Researcher: How can a nanobody grip a site made largely of loops, where methionines and cysteines lie among polar side chains and backbone groups seeking hydrogen bonds? The target is a bacterial metal-binding protein, and both chains are numbered sequentially, without antibody numbering.

Target: MPDTSSAAGPQMTVYRSTSCGCCTQWGAHIASAGFRIDDHVTEDMNDVKQEHGVSSQQASCHTADVEGFVIEGHVPASAIQRLLRERPNIRGLAVPGMPMSSPGMEVPGVEAEPFEVLAINHDGTTSVFARY

Starting nanobody: EVQLVESGGGLVQAGGSLRLSCAASGSISIDKIMGWYRQAPGKQRVVVASIDGDGFTSYSNSVKGRFTISRDNAKNTVYLQMNSLKPEDTAVYYCWLRESIYTFYWGQGTQVTVSS

Computed backbone of the complex, before any changes:
């Protein structure tokens, strides 16, 4: 096996409620891509989203922070890696809700359905960052 | 061990409605994600809807606006309200529960047939 112990990946803080089982599956996906997860279980998810500038329109089951960018919902690791590489002047990324086939939502043997990753601009507007 | 039992399927005319139920038995916590998929004869299994313990929902594009998933955590039961049914909704509908990253439970399915 090649040595993949180059510098540890970026640390990501993930906020979730105790009732968010799909967040664990998303967390495993992110960890497998090399992110270090700091998991914060809280009952105050509305406060977390408010502090991170996540509107109800953008909201999902969990909210994360990586290097000052907001990651809302089941965002693929590849989109986050692109974000950190390109570092556009945006607040972060969102996958609103829990789209089928997004990371952590997959059901074995069931056909995938496409979904979008949105960029959250600092003024609260959104645009398409990536399509999956 | 978790068992899932679907009910509520049947024959209905296009434009009609049906409500599917899926009762989960056994020891489960409210944080488990549950949902529905469907399979028409000779077709691939396709997702329909899902719901988590916090009530966040997701729908396939083909059913958005027509189907509503809900859950009653006290009864460990998930429901699928299907309105404005079309012949292309004809399929066996399966309830599923995701217990962990790799562990799913599936029901035996309930037939929904939508006649024109």
């Amino acid at each position: 096996m090649p040595d993949t112990s180059s510098a540890a990946g970026p640390q990501m803080t993930v906020y979730r409620s105790t009732s968010c089982g799909c967040c664990t599956q998303w967390g495993a996906h992110i960890a497998s891509a090399g992110f270090r997860i700091d998991d914060h279980v809280t009952e105050d998810m509305n406060d977390v989203k408010q502090e991170h500038g996540v509107s109800s329109q953008q909201a999902s089951c969990h909210t994360a922070d990586v290097e000052g960018f907001v990651i809302e919902g089941h965002v693929p690791a590849s989109a986050i890696q692109r974000l950190l590489r390109e570092r556009p002047n945006i607040r972060g990324l969102a996958v609103p809700g829990m789209p089928m086939s997004s990371p952590g939502m997959e059901v074995p043997g069931v056909e995938a359905e496409p979904f979008e990753v949105l960029a959250i601009n600092h003024d609260g507007t959104t645009s398409v960052f990536a399509r999956y | 061990e978790v068992q899932l039992v679907e009910s509520g399927g049947g024959l209905v005319q296009a434009g009609g409605s049906l409500r599917l139920s899926c009762a989960a038995s056994g020891s489960i916590s409210i944080d488990k994600i549950m949902g529905w998929y469907r399979q028409a004869p000779g077709k691939q299994r396709v997702v329909v809807a899902s719901i988590d313990g916090d009530g966040f929902t997701s729908y396939s594009n083909s059913v958005k606006g027509r189907f509503t998933i809900s859950r009653d955590n006290a009864k460990n039961t998930v429901y699928l309200q299907m309105n404005s049914l079309k012949p292309e909704d004809t399929a066996v509908y399966y309830c599923w529960l995701r217990e962990s990253i790799y562990t799913f439970y599936w029901g035996q399915g309930t037939q929904v047939t939508v006649s024109s």

Modeller: It needs both nonpolar packing and well-placed polar partners. The structures and every change in binding come from prediction, with nothing measured. Each trial is compared with the parent, the best design so far.

Researcher: What does F56Y do in the binder's CDR2?

Modeller: It is predicted to be neutral, so the parent stays. Both rings rest against target S60, C61 and M98. The tyrosine hydroxyl adds a hydrogen bond to the S60 backbone, perhaps only repaying the cost of leaving water.

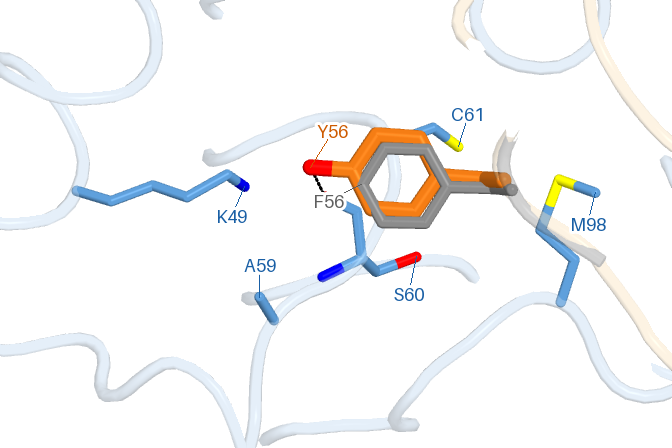
F56Y beside target S60, C61 and M98, with the old side chain gray, the new one orange and the target blue. Here and below, any dashes link polar atoms that lie close in one sampled model; the discussion ignores those that don't recur across predictions.

Researcher: And S58G, in the same loop?

Modeller: The modelled interface improves, making this the parent. Serine's hydrogen bonds to the backbone of target M98 and M100 disappear, and glycine only grazes them. However, binder T57 gains a backbone hydrogen bond with M98, and binder N61 packs against target E113. Removing the side chain may let the backbones settle together.

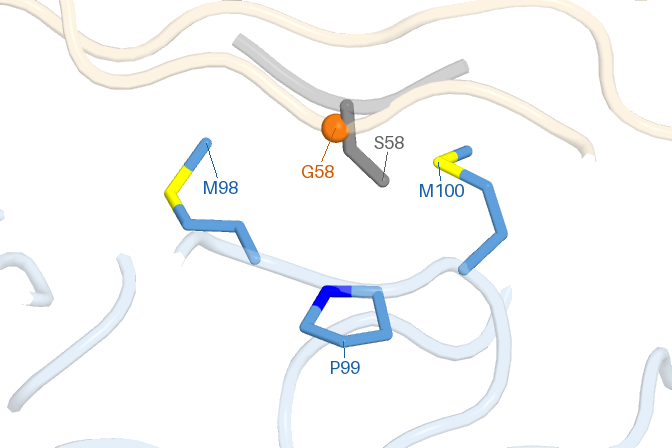
S58G near target M98, P99 and M100.

Researcher: What about I51V, D52E and Y59P together in CDR2?

Modeller: The calculation strongly disfavors them, and they are dropped. In the parent, D52 lies against target M98, while I51 and Y59 hardly reach the target. Afterwards there is no reliable binding arrangement to inspect. Proline could distort the backbone, or glutamate could be too long, but neither is isolated.

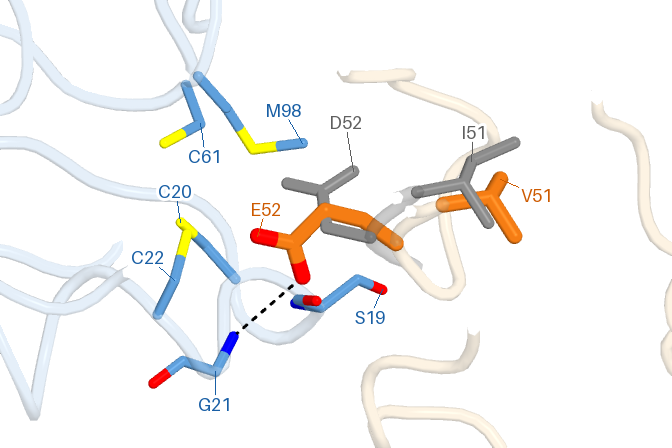
D52E and I51V near target C20, G21, C22 and M98.

Researcher: Suppose F56I and Y59F are combined with F104W in CDR3?

Modeller: Predicted affinity is essentially unchanged, and the parent stands. Isoleucine adds target G97 to the old ring's contacts, F59 remains marginal, and tryptophan reaches target E106 as well as V107 and P108. Binder R98 loses its hydrogen bond to the E106 backbone, so gains and losses may cancel.

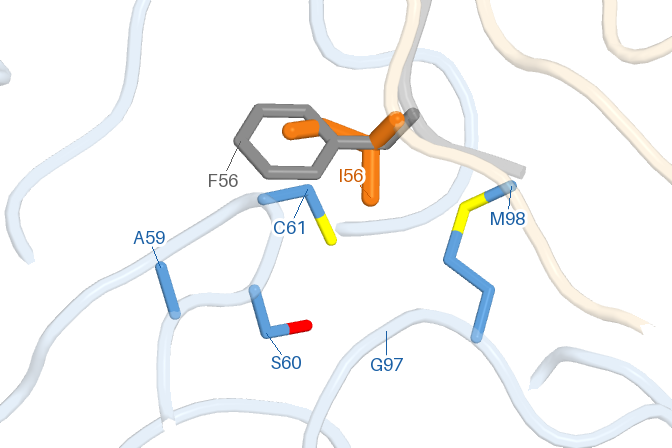
F56I beside target S60, C61, G97 and M98.

Researcher: How does I101L in CDR3 fare?

Modeller: The calculation has no preference, so it is not adopted. Isoleucine leans on Q25 of the target helix, and leucine also reaches A28, apparently too small a difference to matter.

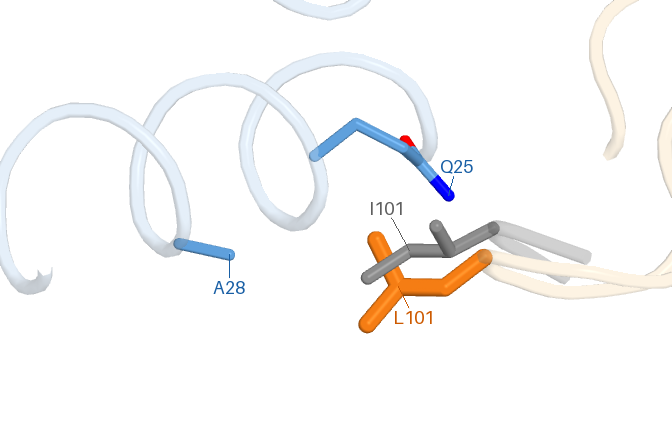
I101L beside target Q25 and A28.

Researcher: What happens with D52N in CDR2?

Modeller: It is expected to enhance affinity and is carried forward. Asparagine keeps the contact with target M98 and adds C22. It is about the size of aspartate but uncharged, which probably makes it easier to bury beside these sulfur-containing residues.

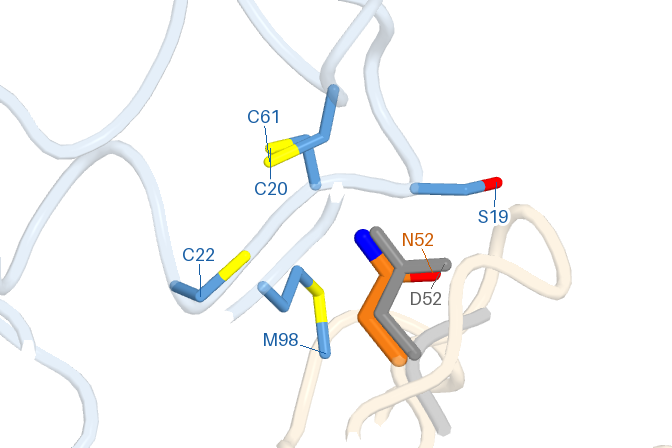
D52N near target C20, C22 and M98.

Researcher: What about F56M with R98L, S100G and I101L in CDR3?

Modeller: This set is favored by the calculation and becomes the parent. Flexible M56 adds target G97 to its packing. Binder L98 stays against target Q25 but gives up arginine's hydrogen bonds to the target's G104 and E106 backbone. G100 gains a backbone hydrogen bond to Q25, and L101 spreads across target T24, Q25 and A28.

Binder N52 now touches target C20 and hydrogen-bonds to the G21 and C22 backbone, although binder I33 loses target M105 and binder D54 loses its bond to target S17. The fit seems to shift as a whole, and no single replacement can take the credit.

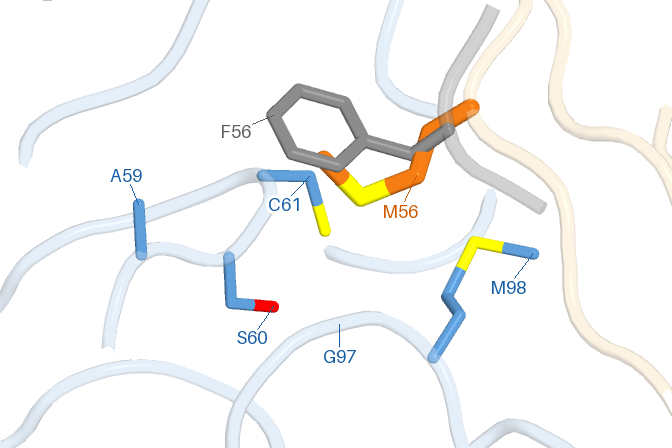
F56M beside target S60, C61, G97 and M98.

Researcher: Does E99L in CDR3 change anything?

Modeller: The modelled interface is about as good as before, so E99 stays. Neither side chain makes lasting contact with the target, leaving the added hydrophobic surface with no evident partner.

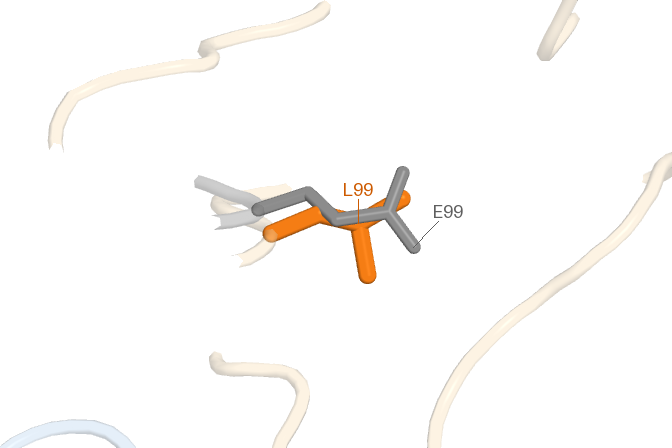
E99L, with no target residue close enough to draw.

Researcher: And K32S in CDR1?

Modeller: That is predicted to be neutral, leaving the parent in place. Neither lysine nor serine steadily engages the target, which may explain why losing the charge matters so little.

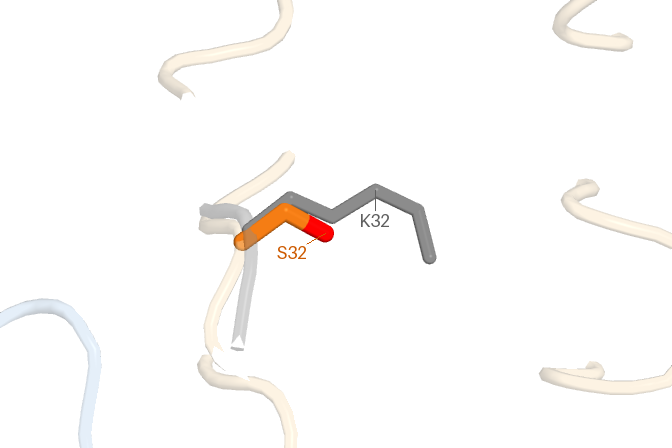
K32S, with no target residue near enough to show.

Researcher: What does N52E do in CDR2?

Modeller: The modelled interface deteriorates sharply, and N52 is retained. Glutamate still hydrogen-bonds to the backbone of target G21 and C22, but the packing against C20 goes, as does binder D54's backbone bond with target S19. Extra length and a restored negative charge probably both fit poorly here.

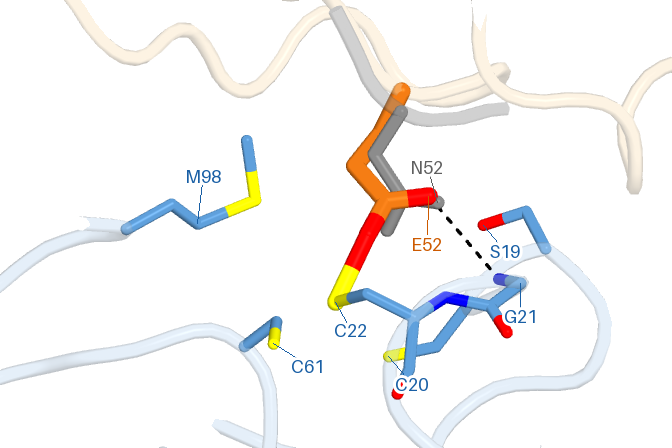
N52E near target S19, C20, G21, C22 and M98.

Researcher: How about D31K in CDR1?

Modeller: It is expected to reduce affinity and is discarded. Aspartate sits against target S19 and G21, whereas lysine keeps only S19. Farther away, binder W106 loses target P108, suggesting that the long, positive side chain shifts the binder.

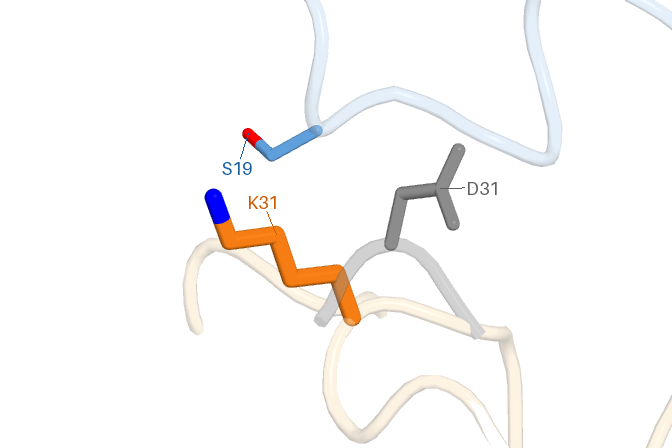
D31K near target S19, with the old binder overlaid on the new pose.

Researcher: What about S29A and K32S in CDR1, with Y102N in CDR3?

Modeller: Together they are predicted to be beneficial and form the new parent. Binder positions 29 and 32 have no steady target contact before or after. Tyrosine only brushed target Q25 and A28, while N102 hydrogen-bonds to Q25 through its backbone; binder L101 loses target T24. The new bond may help, but it is not tested separately, and K32S alone was neutral.

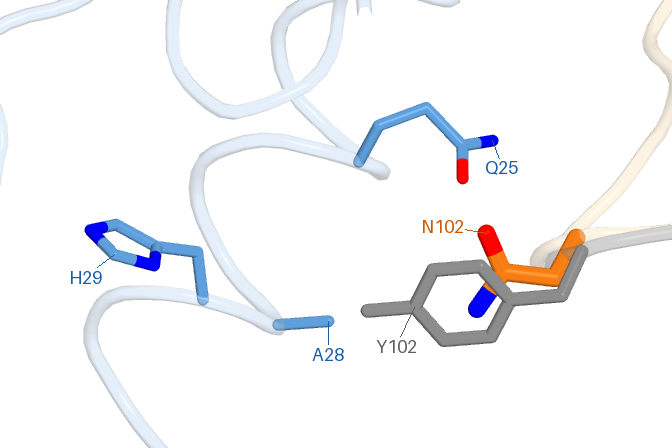
Y102N near target Q25, A28 and H29.

Researcher: And M56F in CDR2, with L101V and F104Y in CDR3?

Modeller: The combination is disfavored by the calculation, so the parent holds. F56 loses target G97, and the shorter V101 scarcely reaches the helix. Y104 gains a hydrogen bond to the target's E106 backbone but loses V107. Binder D54 and N102 gain hydrogen bonds, yet N52 loses target C20 and its bonds to G21 and C22. Those losses may dominate, though the responsible replacement is unclear.

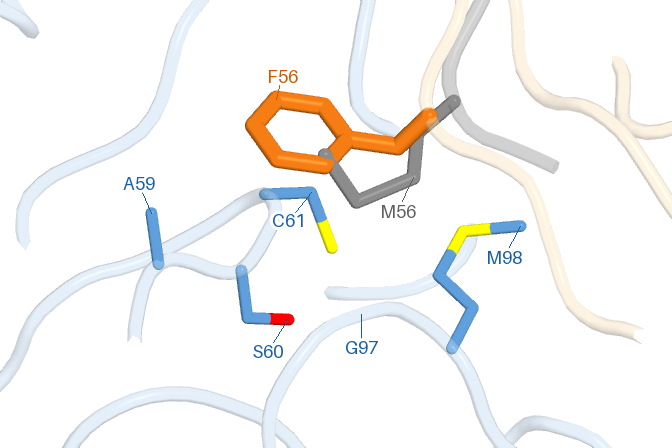
M56F beside target S60, C61, G97 and M98.

Researcher: What does D31I do in CDR1?

Modeller: It is expected to reduce affinity greatly, and D31 stays. Aspartate packs against target S19 and G21 and shares a backbone hydrogen bond with G21; isoleucine holds none of these. Binder S32 takes over from I33 against G21, and binder S60 loses its bond to target E113. Considering lysine too, I infer that this spot suits a short, polar or acidic residue.

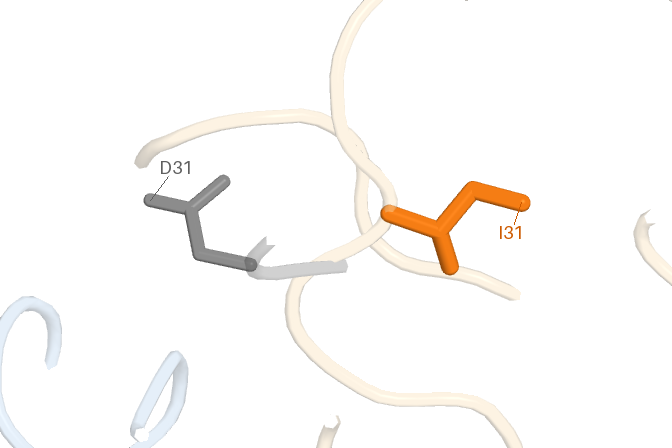
D31I, with the old binder overlaid on the new pose and no target residue close enough to draw.

Researcher: How does S50R in CDR2 fare?

Modeller: It is predicted to be strongly deleterious and is not kept. Serine rests against target M100. Arginine also reaches M98 and M105 and hydrogen-bonds to the M105 backbone, but binder N52 loses target C20 and its bonds to G21 and C22. A bulky charge among methionines may lever that loop out of place.

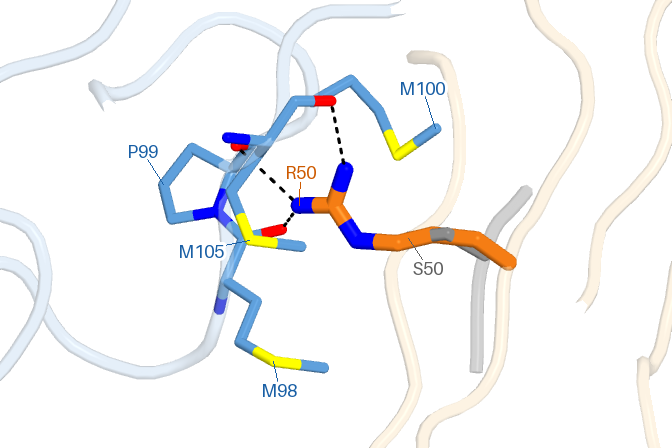
S50R beside target M98, M100 and M105.

Researcher: And T57W, also in CDR2?

Modeller: The modelled interface deteriorates, so T57 remains. Both residues only skim target M98, but binder N52 loses its bond to the target's C22 backbone, and binder S60 its bond to target E113. The local contacts do not explain these indirect losses.

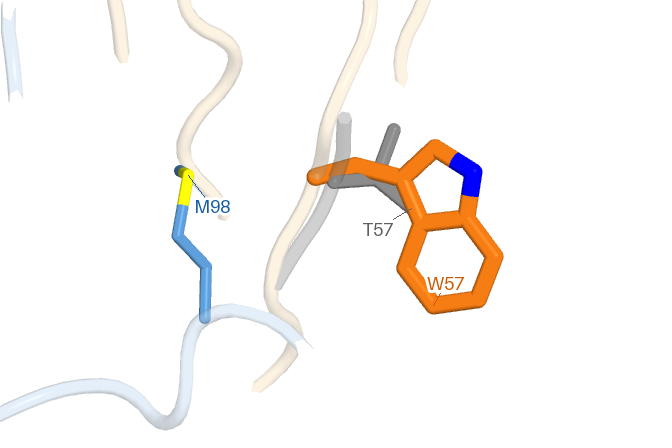
T57W near target M98.

Researcher: Which design comes out best overall?

Modeller: The one carrying S29A, K32S, D52N, F56M, S58G, R98L, S100G, I101L and Y102N. The calculation favors it strongly over the start, although its predicted interface is only moderately confident.

Final nanobody: EVQLVESGGGLVQAGGSLRLSCAASGSIAIDSIMGWYRQAPGKQRVVVASINGDGMTGYSNSVKGRFTISRDNAKNTVYLQMNSLKPEDTAVYYCWLLEGLNTFYWGQGTQVTVSS

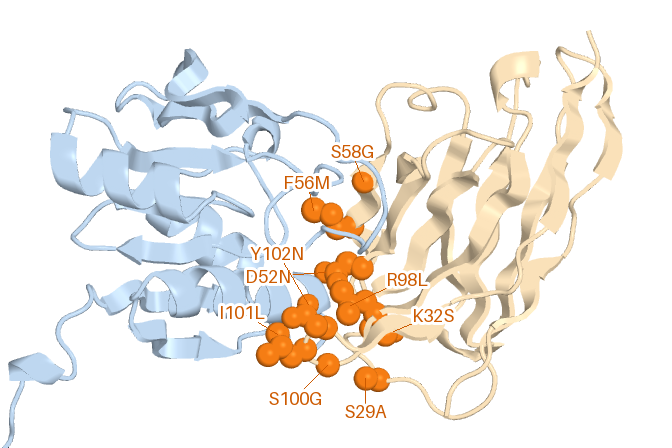
The final complex, with the target pale blue, the binder pale orange and side chains that differ from the start as orange spheres.

Researcher: So what does this target want from a binder?

Modeller: Around target S19 to C22, the predictions favor compact polar residues: aspartate at binder position 31 and uncharged asparagine at 52, which hydrogen-bonds to the target backbone. Near target M98 and M100, they favor serine at binder 50 and glycine at 58. Binder 56 packs against target S60, C61 and M98 and tolerates several largely nonpolar side chains, with methionine in the best design.

At the target helix, binder L98 and L101 supply nonpolar packing, and the G100 and N102 backbones bond to target Q25, though these contributions are not separated. Binder W96, F104 and W106 cover target V107 and P108, while framework R45, V47, S60 and N61 engage the target stretch from V110 to E113; most of these go untested.

The predictions argue against lysine or isoleucine at binder 31, arginine at 50, glutamate at 52 and tryptophan at 57. Added contacts tend not to pay when they cost binder N52 its hold on the target backbone.